An antibody Fv against a RelE/StbE family toxin

The target was a type II toxin-antitoxin system mRNA interferase toxin of the RelE/StbE family, from Verrucomicrobiota.

Target sequence: MLIDLSKRFRTRIRAFPKSRRREIARVIDAVRDGFGAPHLHSGLGIRRLQGNYFACRAGLKLRLVFRARAGVLYFITAGNHDEVEAFMKSL

Starting Fv, numbered sequentially along each chain, with H: marking heavy-chain and L: light-chain residues: VH: DVQLKQSGPGLVQPSQSLSITCTVSGFSLTDYVVHWVRQSPGKGLEWLGVIMADGRKAYNAAFISRLTISKDNSKSQVFFKMNSLQANDTGIYYCGRTNNHEVIAYWGQGTSVTVSS VL: DIQMTQTTSSLSASLGDRVTISCRASQDVYGELNWYQQKPDGTVKLLIYYANKLNSGVPSRFSGSGSGTDYSLTISNLEQEDIATYFCQQWLVFPATFGGGTKLEIK

Computed backbone of the complex, before any changes:
């Protein structure tokens, strides 16, 4: 899998402390390596939102939203449960 | 008008290398990705790899040890090289460009490759 | 890798018929499923992407359906130029993988 990060996603993660950004990077790498292997999805906190949009956990309250298509994981935004729900409704 | 034109040898000796050039027109290689797919009697259609607009590459793991994809943006050419060909590598090799939905929609004419013994 | 299976390798039908070609994935592909037509001369053409989206310039007698692991291509009002082999392809993850193909013949 290849990873792309949207401008919105980069803007969201720049607001976090350095240690939090490192944790987010480790989660992205783990999702890259495990996506497409369904037996790994629950351990990575991957769940489908709708269509080809997914979320994964990056800590207790933070979720990363990505789209999967053509071998690319495109990370679009990050937020809590309510922010992710609001983002999905705006699609 | 989007076109992908392929060149390269049709007959290859065992253990030799295959080189195919895909010359593109109607678009820039800095804007679009190019994929390689082959069709063989034993395995059917197989995706071989991709070169992205920004130059990143991904290969099918079955071919990664002997496959190199590269490009020259200024010449509008994509290069495919596969080493150590064997008889089961006989088939038709295609280059293809994605559309705006990230799906391979524009295909080259194909290069028929026969690996003789 | 995700395995794609087309259990019907060949199919005969009459002009004007409606035919359905099936494709099964070894796991959920979340609608990232394409259909290709390969003519006898080797020309490859995209018909359907994202399970049910008609590619530009493709006649409306072609349609796609399905979700999860089970997908179908339907050709209504079969015409002579529809003699071809039809492939499904998953495009969720690398490597992209194809079904074995279904050869359509007009009797």
């Amino acid at each position: 899998m290849l990873i792309d990060l949207s401008k919105r996603f980069r803007t969201r993660i720049r607001a976090f402390p350095k240690s939090r950004r490192r944790e987010i990077a480790r989660v992205i790498d783990a999702v890259r390596d495990g996506f497409g292997a369904p037996h790994l999805h629950s351990g990575l906190g991957i769940r489908r939102l709708q269509g080809n949009y997914f979320a994964c956990r990056a800590g207790l309250k933070l979720r990363l939203v990505f789209r999967a298509r053509a071998g690319v994981l495109y990370f679009i935004t990050a937020g809590n449960h309510d922010e992710v729900e609001a983002f999905m409704k705006s699609l | 008008d989007v076109q992908l034109k392929q060149s390269g040898p049709g007959l290859v000796q065992p253990s030799q290398s295959l080189s195919i050039t895909c010359t593109v027109s109607g678009f820039s290689l800095t804007d679009y990705v190019v994929h390689w797919v082959r069709q063989s009697p034993g395995k059917g259609l197989e995706w071989l790899g991709v070169i992205m607009a920004d130059g990143r590459k991904a290969y099918n793991a079955a071919f990664i040890s002997r496959l190199t994809i590269s490009k020259d943006n200024s010449k509008s050419q994509v290069f495919f090289k596969m080493n150590s060909l064997q008889a089961n590598d006989t088939g038709i090799y295609y280059c293809g460009r994605t559309n705006n939905h990230e799906v391979i929609a524009y295909w080259g004419q194909g290069t028929s490759v026969t690996v003789s013994s | 890798d995700i395995q794609m299976t087309q259990t019907t390798s060949s199919l005969s039908a009459s002009l004007g018929d409606r035919v359905t070609i099936s494709c099964r994935a070894s796991q959920d592909v979340y609608g990232e499923l394409n259909w290709y037509q390969q003519k006898p001369d080797g020309t490859v053409k995209l018909l359907i992407y994202y399970a049910n989206k008609l590619n530009s310039g493709v006649p409306s007698r072609f349609s796609g359906s399905g979700s999860g692991t089970d997908y179908s291509l339907t050709i209504s009002n079969l015409e002579q130029e529809d003699i071809a082999t039809y492939f499904c392809q998953q495009w969720l993850v690398f490597p992209a993988t194809f079904g074995g193909g279904t050869k359509l013949e007009i009797k």

Every effect described here rests on how a predicted interface was rated, so structures and outcomes alike were computed, not measured.

The first variant was L:p.Tyr30His, and computed binding went down sharply. In the parent, meaning the best design so far, this CDR-L1 tyrosine lay against the target's Arg48 and Phe54. With histidine, the complex could not be modelled reliably. A smaller, more polar ring may have covered that patch poorly, but there were no trustworthy new contacts to inspect.

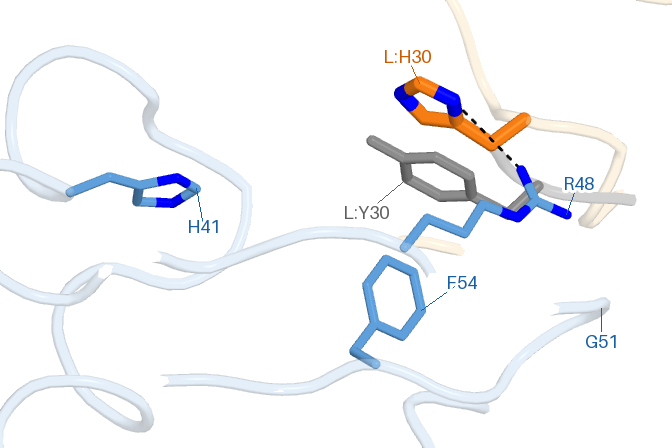
L:p.Tyr30His, with the old side chain in gray, the new one in orange, and target His41, Arg48, Gly51 and Phe54 in blue. The close-ups each come from a single predicted structure, whose polar contacts are dashed; the discussion ignores those that don't recur across predictions.

Next came L:p.Tyr50Arg in CDR-L2, which was predicted to weaken binding greatly. The tyrosine had rested on target Asn52, while the arginine variant had no dependable placement on the target. Losing the ring or bringing a positive charge near target Arg69 could have contributed. The starting design remained the parent.

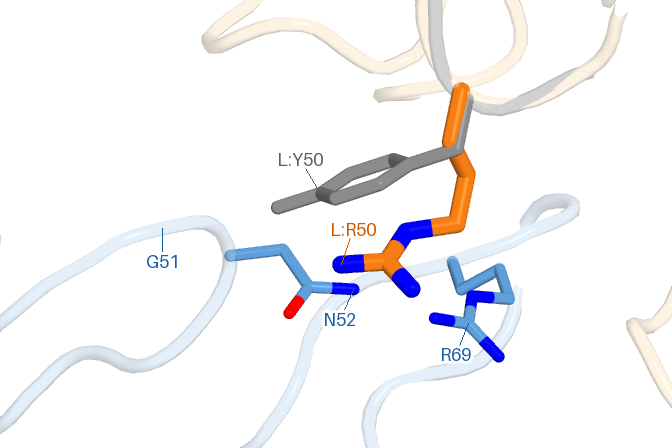
L:p.Tyr50Arg laid onto the parent's pose, with target Gly51, Asn52 and Arg69.

With L:p.Trp91Leu in CDR-L3, computed binding went up, and this variant became the parent. Both residues touched target Ala70 and made a backbone-to-backbone hydrogen bond with it. Elsewhere, L:Glu32 stopped packing against target Asn52. The contacts did not explain the gain, although leucine may have fitted beside the small alanine more easily than a bulky indole.

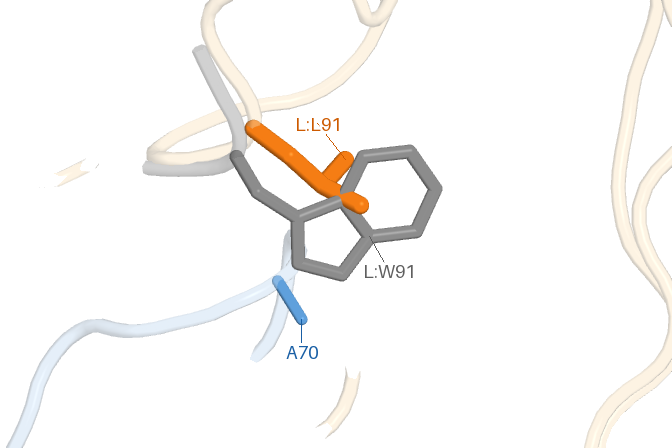
L:p.Trp91Leu beside target Ala70.

The substitution L:p.Tyr30Phe left computed binding about level, and the parent kept its tyrosine. Phenylalanine met the target's Arg48 and Phe54 just as tyrosine had. Taken with the histidine result, this suggested that the six-membered aromatic ring mattered and that the hydroxyl added little.

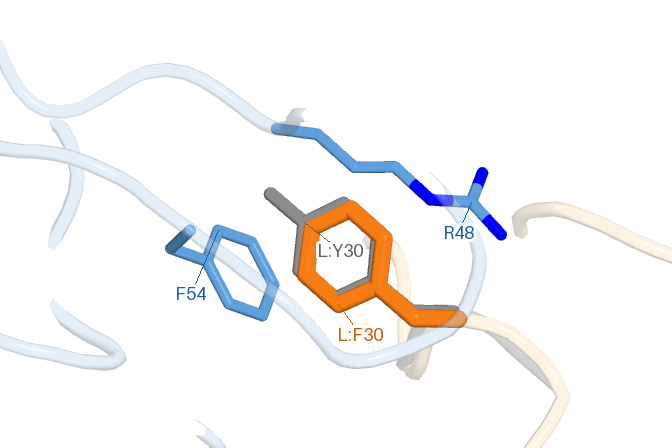
L:p.Tyr30Phe with target Arg48 and Phe54.

On the heavy chain, H:p.Ala58Pro made no appreciable difference to predicted binding and was not retained. This CDR-H2 alanine had no consistent contact with the target. Proline reached target Leu2, and H:Arg56 also came to lie against that leucine. Extra contacts, then, did not automatically make a better design.

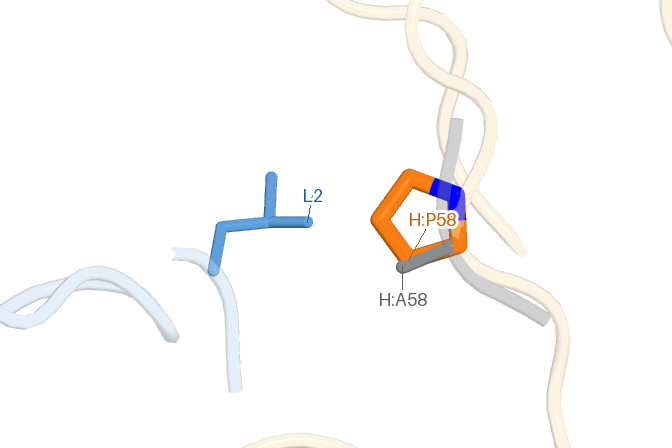
H:p.Ala58Pro near target Leu2.

Back in CDR-L3, L:p.Phe94Arg sent computed binding steeply down. The phenylalanine had nestled against the target's Leu2, Ala70 and Gly71, and with arginine no convincing arrangement of the complex emerged. Those target residues offered no negative charge to compensate a buried guanidinium group, which probably made arginine a poor replacement for the hydrophobic ring.

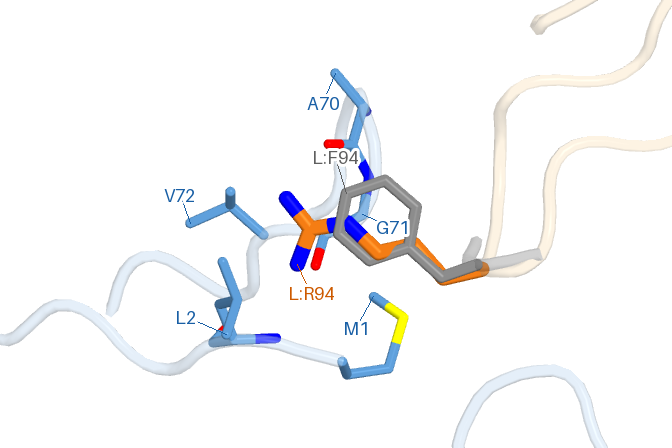
L:p.Phe94Arg laid onto the parent's pose, with target Met1, Leu2, Ala70, Gly71 and Val72.

The variant L:p.Leu91Val was predicted to weaken binding, so leucine stayed. Valine preserved the backbone hydrogen bond with target Ala70 but lost the packing against it. Of the three residues seen here, valine was apparently too short and tryptophan perhaps bulkier than the site suited, with leucine between them.

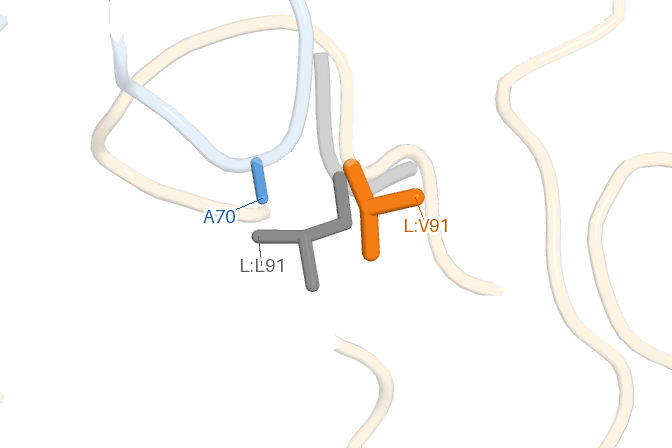
L:p.Leu91Val beside target Ala70.

Two positions along, L:p.Val93Ile raised computed binding and was carried forward alongside L:Leu91. Valine had touched the target's Met1 and Phe35. Isoleucine held both contacts and extended to target Gly36. Its extra carbon plausibly filled a little more of this nonpolar surface while preserving the branched shape near the backbone.

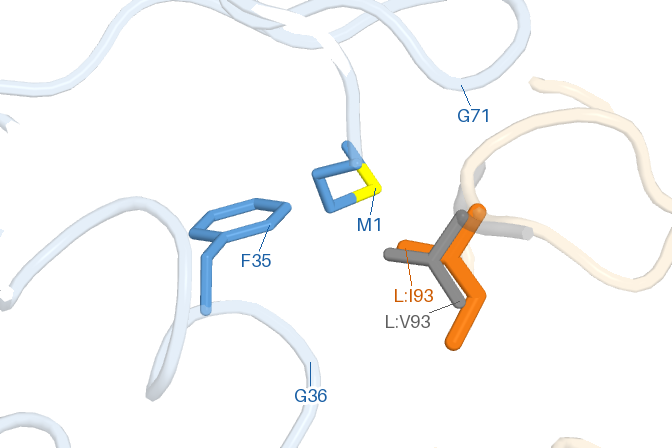
L:p.Val93Ile with target Met1, Phe35, Gly36 and Gly71.

Computed binding went down with H:p.Arg56Lys in CDR-H2, and the parent was unchanged. Arginine had donated a hydrogen bond to the backbone of target Ile3 and formed a salt bridge with target Asp4. Lysine kept only the hydrogen bond. Positive charge alone seemed insufficient, probably because the broad guanidinium group could serve two partners more readily than a single amino group.

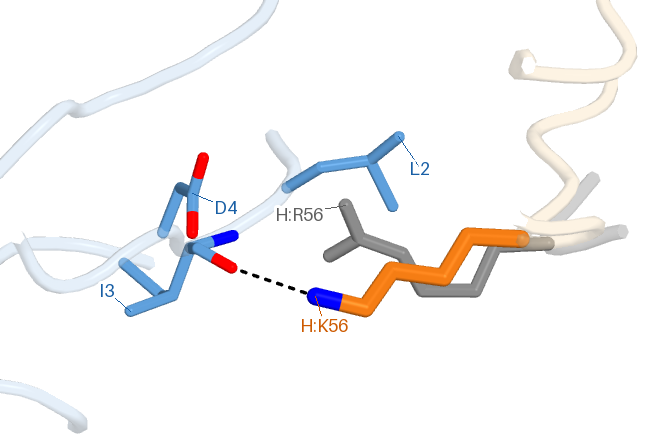
H:p.Arg56Lys with target Leu2, Ile3 and Asp4.

Then L:p.Tyr50Arg came up again, now on the parent carrying L:Leu91 and L:Ile93, and it was predicted to strengthen binding. This variant became the new parent. In this background the tyrosine had been lying against target Arg69 and hydrogen bonding to it, whereas originally it had touched target Asn52. Arginine kept the packing on Arg69, lost the hydrogen bond and brought two positive charges close together.

Those contacts did not account for a gain. Arginines can stack, and L:Glu32, which also engaged target Arg69, might have offset the repulsion, but that was conjecture. The firmer lesson was that one substitution gave opposite predictions in two backgrounds. These differed by both CDR-L3 substitutions, so neither alone could be credited with the reversal.

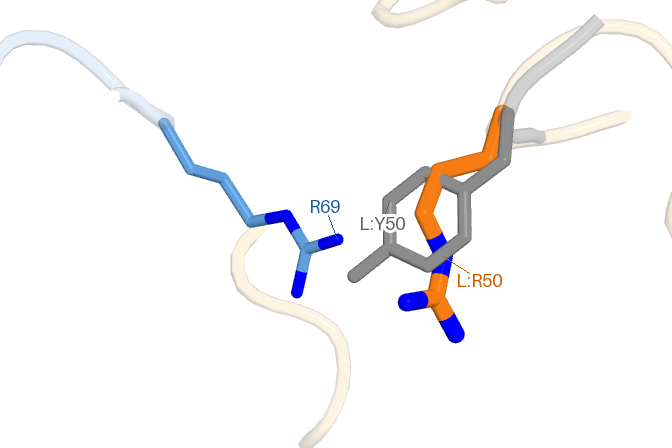
L:p.Tyr50Arg beside target Arg69.

In CDR-H3, H:p.His101Asp lowered computed binding and was dropped. Histidine had only grazed target Arg69, and aspartate did the same, forming no salt bridge. The contacts left the loss unexplained, but simply adding an acid in the vicinity of a target arginine had not helped.

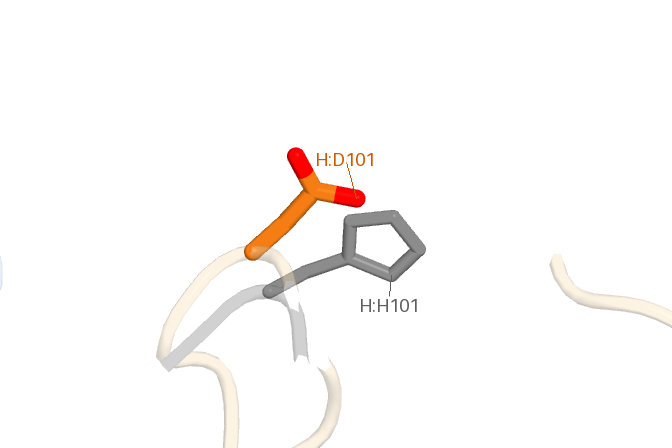
H:p.His101Asp, with no target residue close enough to be drawn.

For L:p.Leu92Phe, the prediction was much weaker binding. Leucine had sat against the target's Phe35 and Ala68, with its backbone hydrogen bonded to that of target Gly71. Phenylalanine retained all of this and also reached target Phe54. No lost contact explained the drop, though the rigid, larger ring may have crowded a closely fitting site. The parent kept leucine.

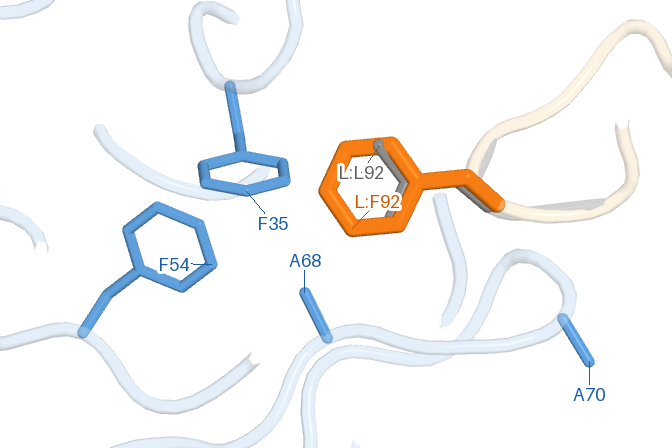
L:p.Leu92Phe with target Phe35, Phe54, Ala68 and Ala70.

Shortening a CDR-H3 side chain through H:p.Glu102Asp left predicted binding essentially unchanged, and glutamate stayed. It had formed a salt bridge with target Arg67 and leaned on target Arg69. Aspartate gave up the salt bridge but touched both Arg69 and Ala70 of the target. Either the new contact compensated, or the salt bridge had contributed little.

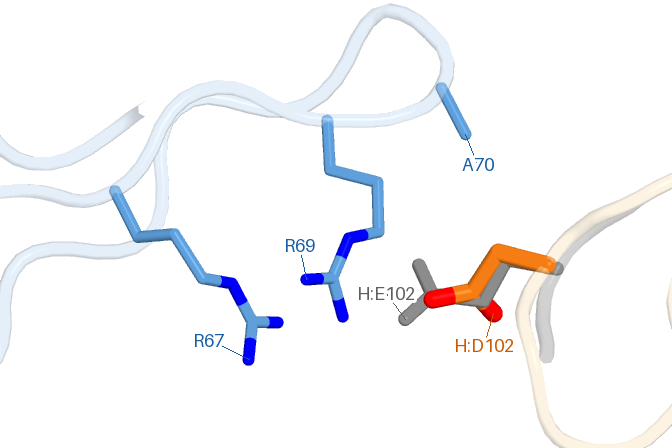
H:p.Glu102Asp with target Arg67, Arg69 and Ala70.

With L:p.Leu92Met, computed binding fell far below that of the parent. Methionine retained the contact with target Phe35 and the backbone hydrogen bond to target Gly71, but lost target Ala68. H:Glu102 also ceased to pack against target Arg69. Since both an aromatic ring and a flexible, unbranched chain had fared badly, the site appeared to need leucine's shape as well as its hydrophobicity.

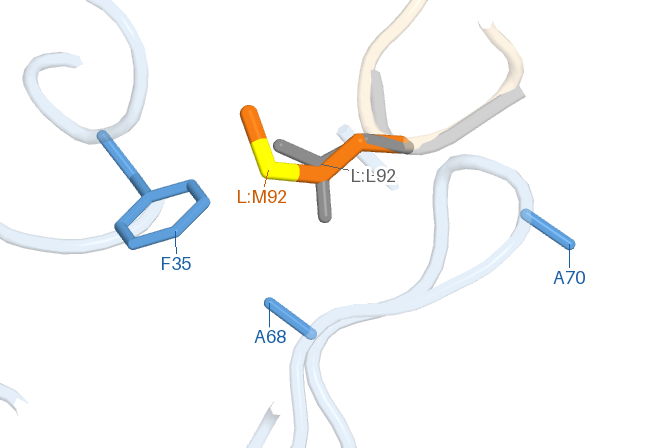
L:p.Leu92Met with target Phe35, Ala68 and Ala70.

The CDR-L1 substitution L:p.Gly31Asp had no clear effect on computed binding and was not kept. Neither glycine nor aspartate made a lasting contact with the target, consistent with a position that contributed little to the interface.

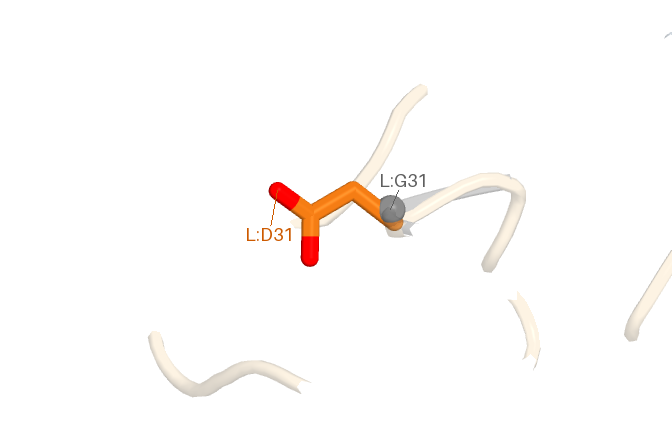
L:p.Gly31Asp, with no target residue near enough to be shown.

The best design overall was therefore L:p.Tyr50Arg/L:p.Trp91Leu/L:p.Val93Ile, with the heavy chain unchanged. Its computed binding was far above that of the starting design, and its interface was predicted with moderate confidence.

Final sequence: VH: DVQLKQSGPGLVQPSQSLSITCTVSGFSLTDYVVHWVRQSPGKGLEWLGVIMADGRKAYNAAFISRLTISKDNSKSQVFFKMNSLQANDTGIYYCGRTNNHEVIAYWGQGTSVTVSS VL: DIQMTQTTSSLSASLGDRVTISCRASQDVYGELNWYQQKPDGTVKLLIYRANKLNSGVPSRFSGSGSGTDYSLTISNLEQEDIATYFCQQLLIFPATFGGGTKLEIK

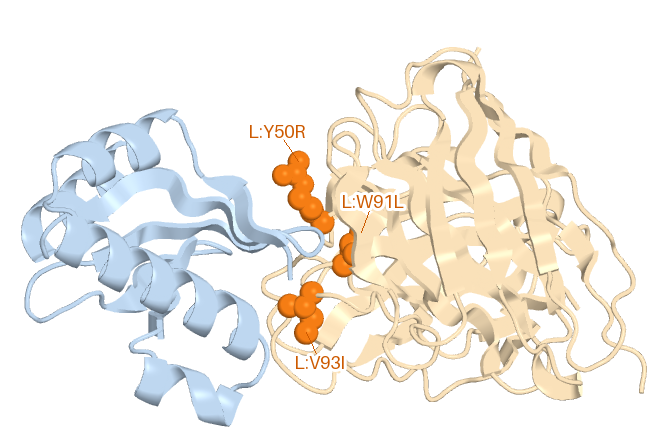
The whole final complex, with the target in pale blue, the binder in pale orange and the side chains that differ from the start as orange spheres.

So what did this target want from a binder? Above all, the predictions favored a closely fitted hydrophobic CDR-L3, held by backbone hydrogen bonds to target Ala70 and Gly71. That meant L:Leu91 against target Ala70, L:Leu92 against target Phe35 and Ala68, L:Ile93 across target Met1, Phe35 and Gly36, and L:Phe94 on target Leu2, Ala70 and Gly71.

Around that loop, they favored tyrosine or phenylalanine at L:30, facing target Arg48 and Phe54, and arginine at H:56, linking target Ile3 and Asp4. Either acidic residue served at H:102. Arginine at L:50 was favored only in the background with the altered CDR-L3. H:Met52, L:Gln27 and L:Glu32 also contacted the target, but were never varied.

The predictions argued against histidine at L:30, valine at L:91, phenylalanine or methionine at L:92, arginine at L:94, lysine at H:56 and aspartate at H:101. On the whole they favored side chains of well-matched size and shape over merely adding contacts, with each substitution judged in the parent that would carry it.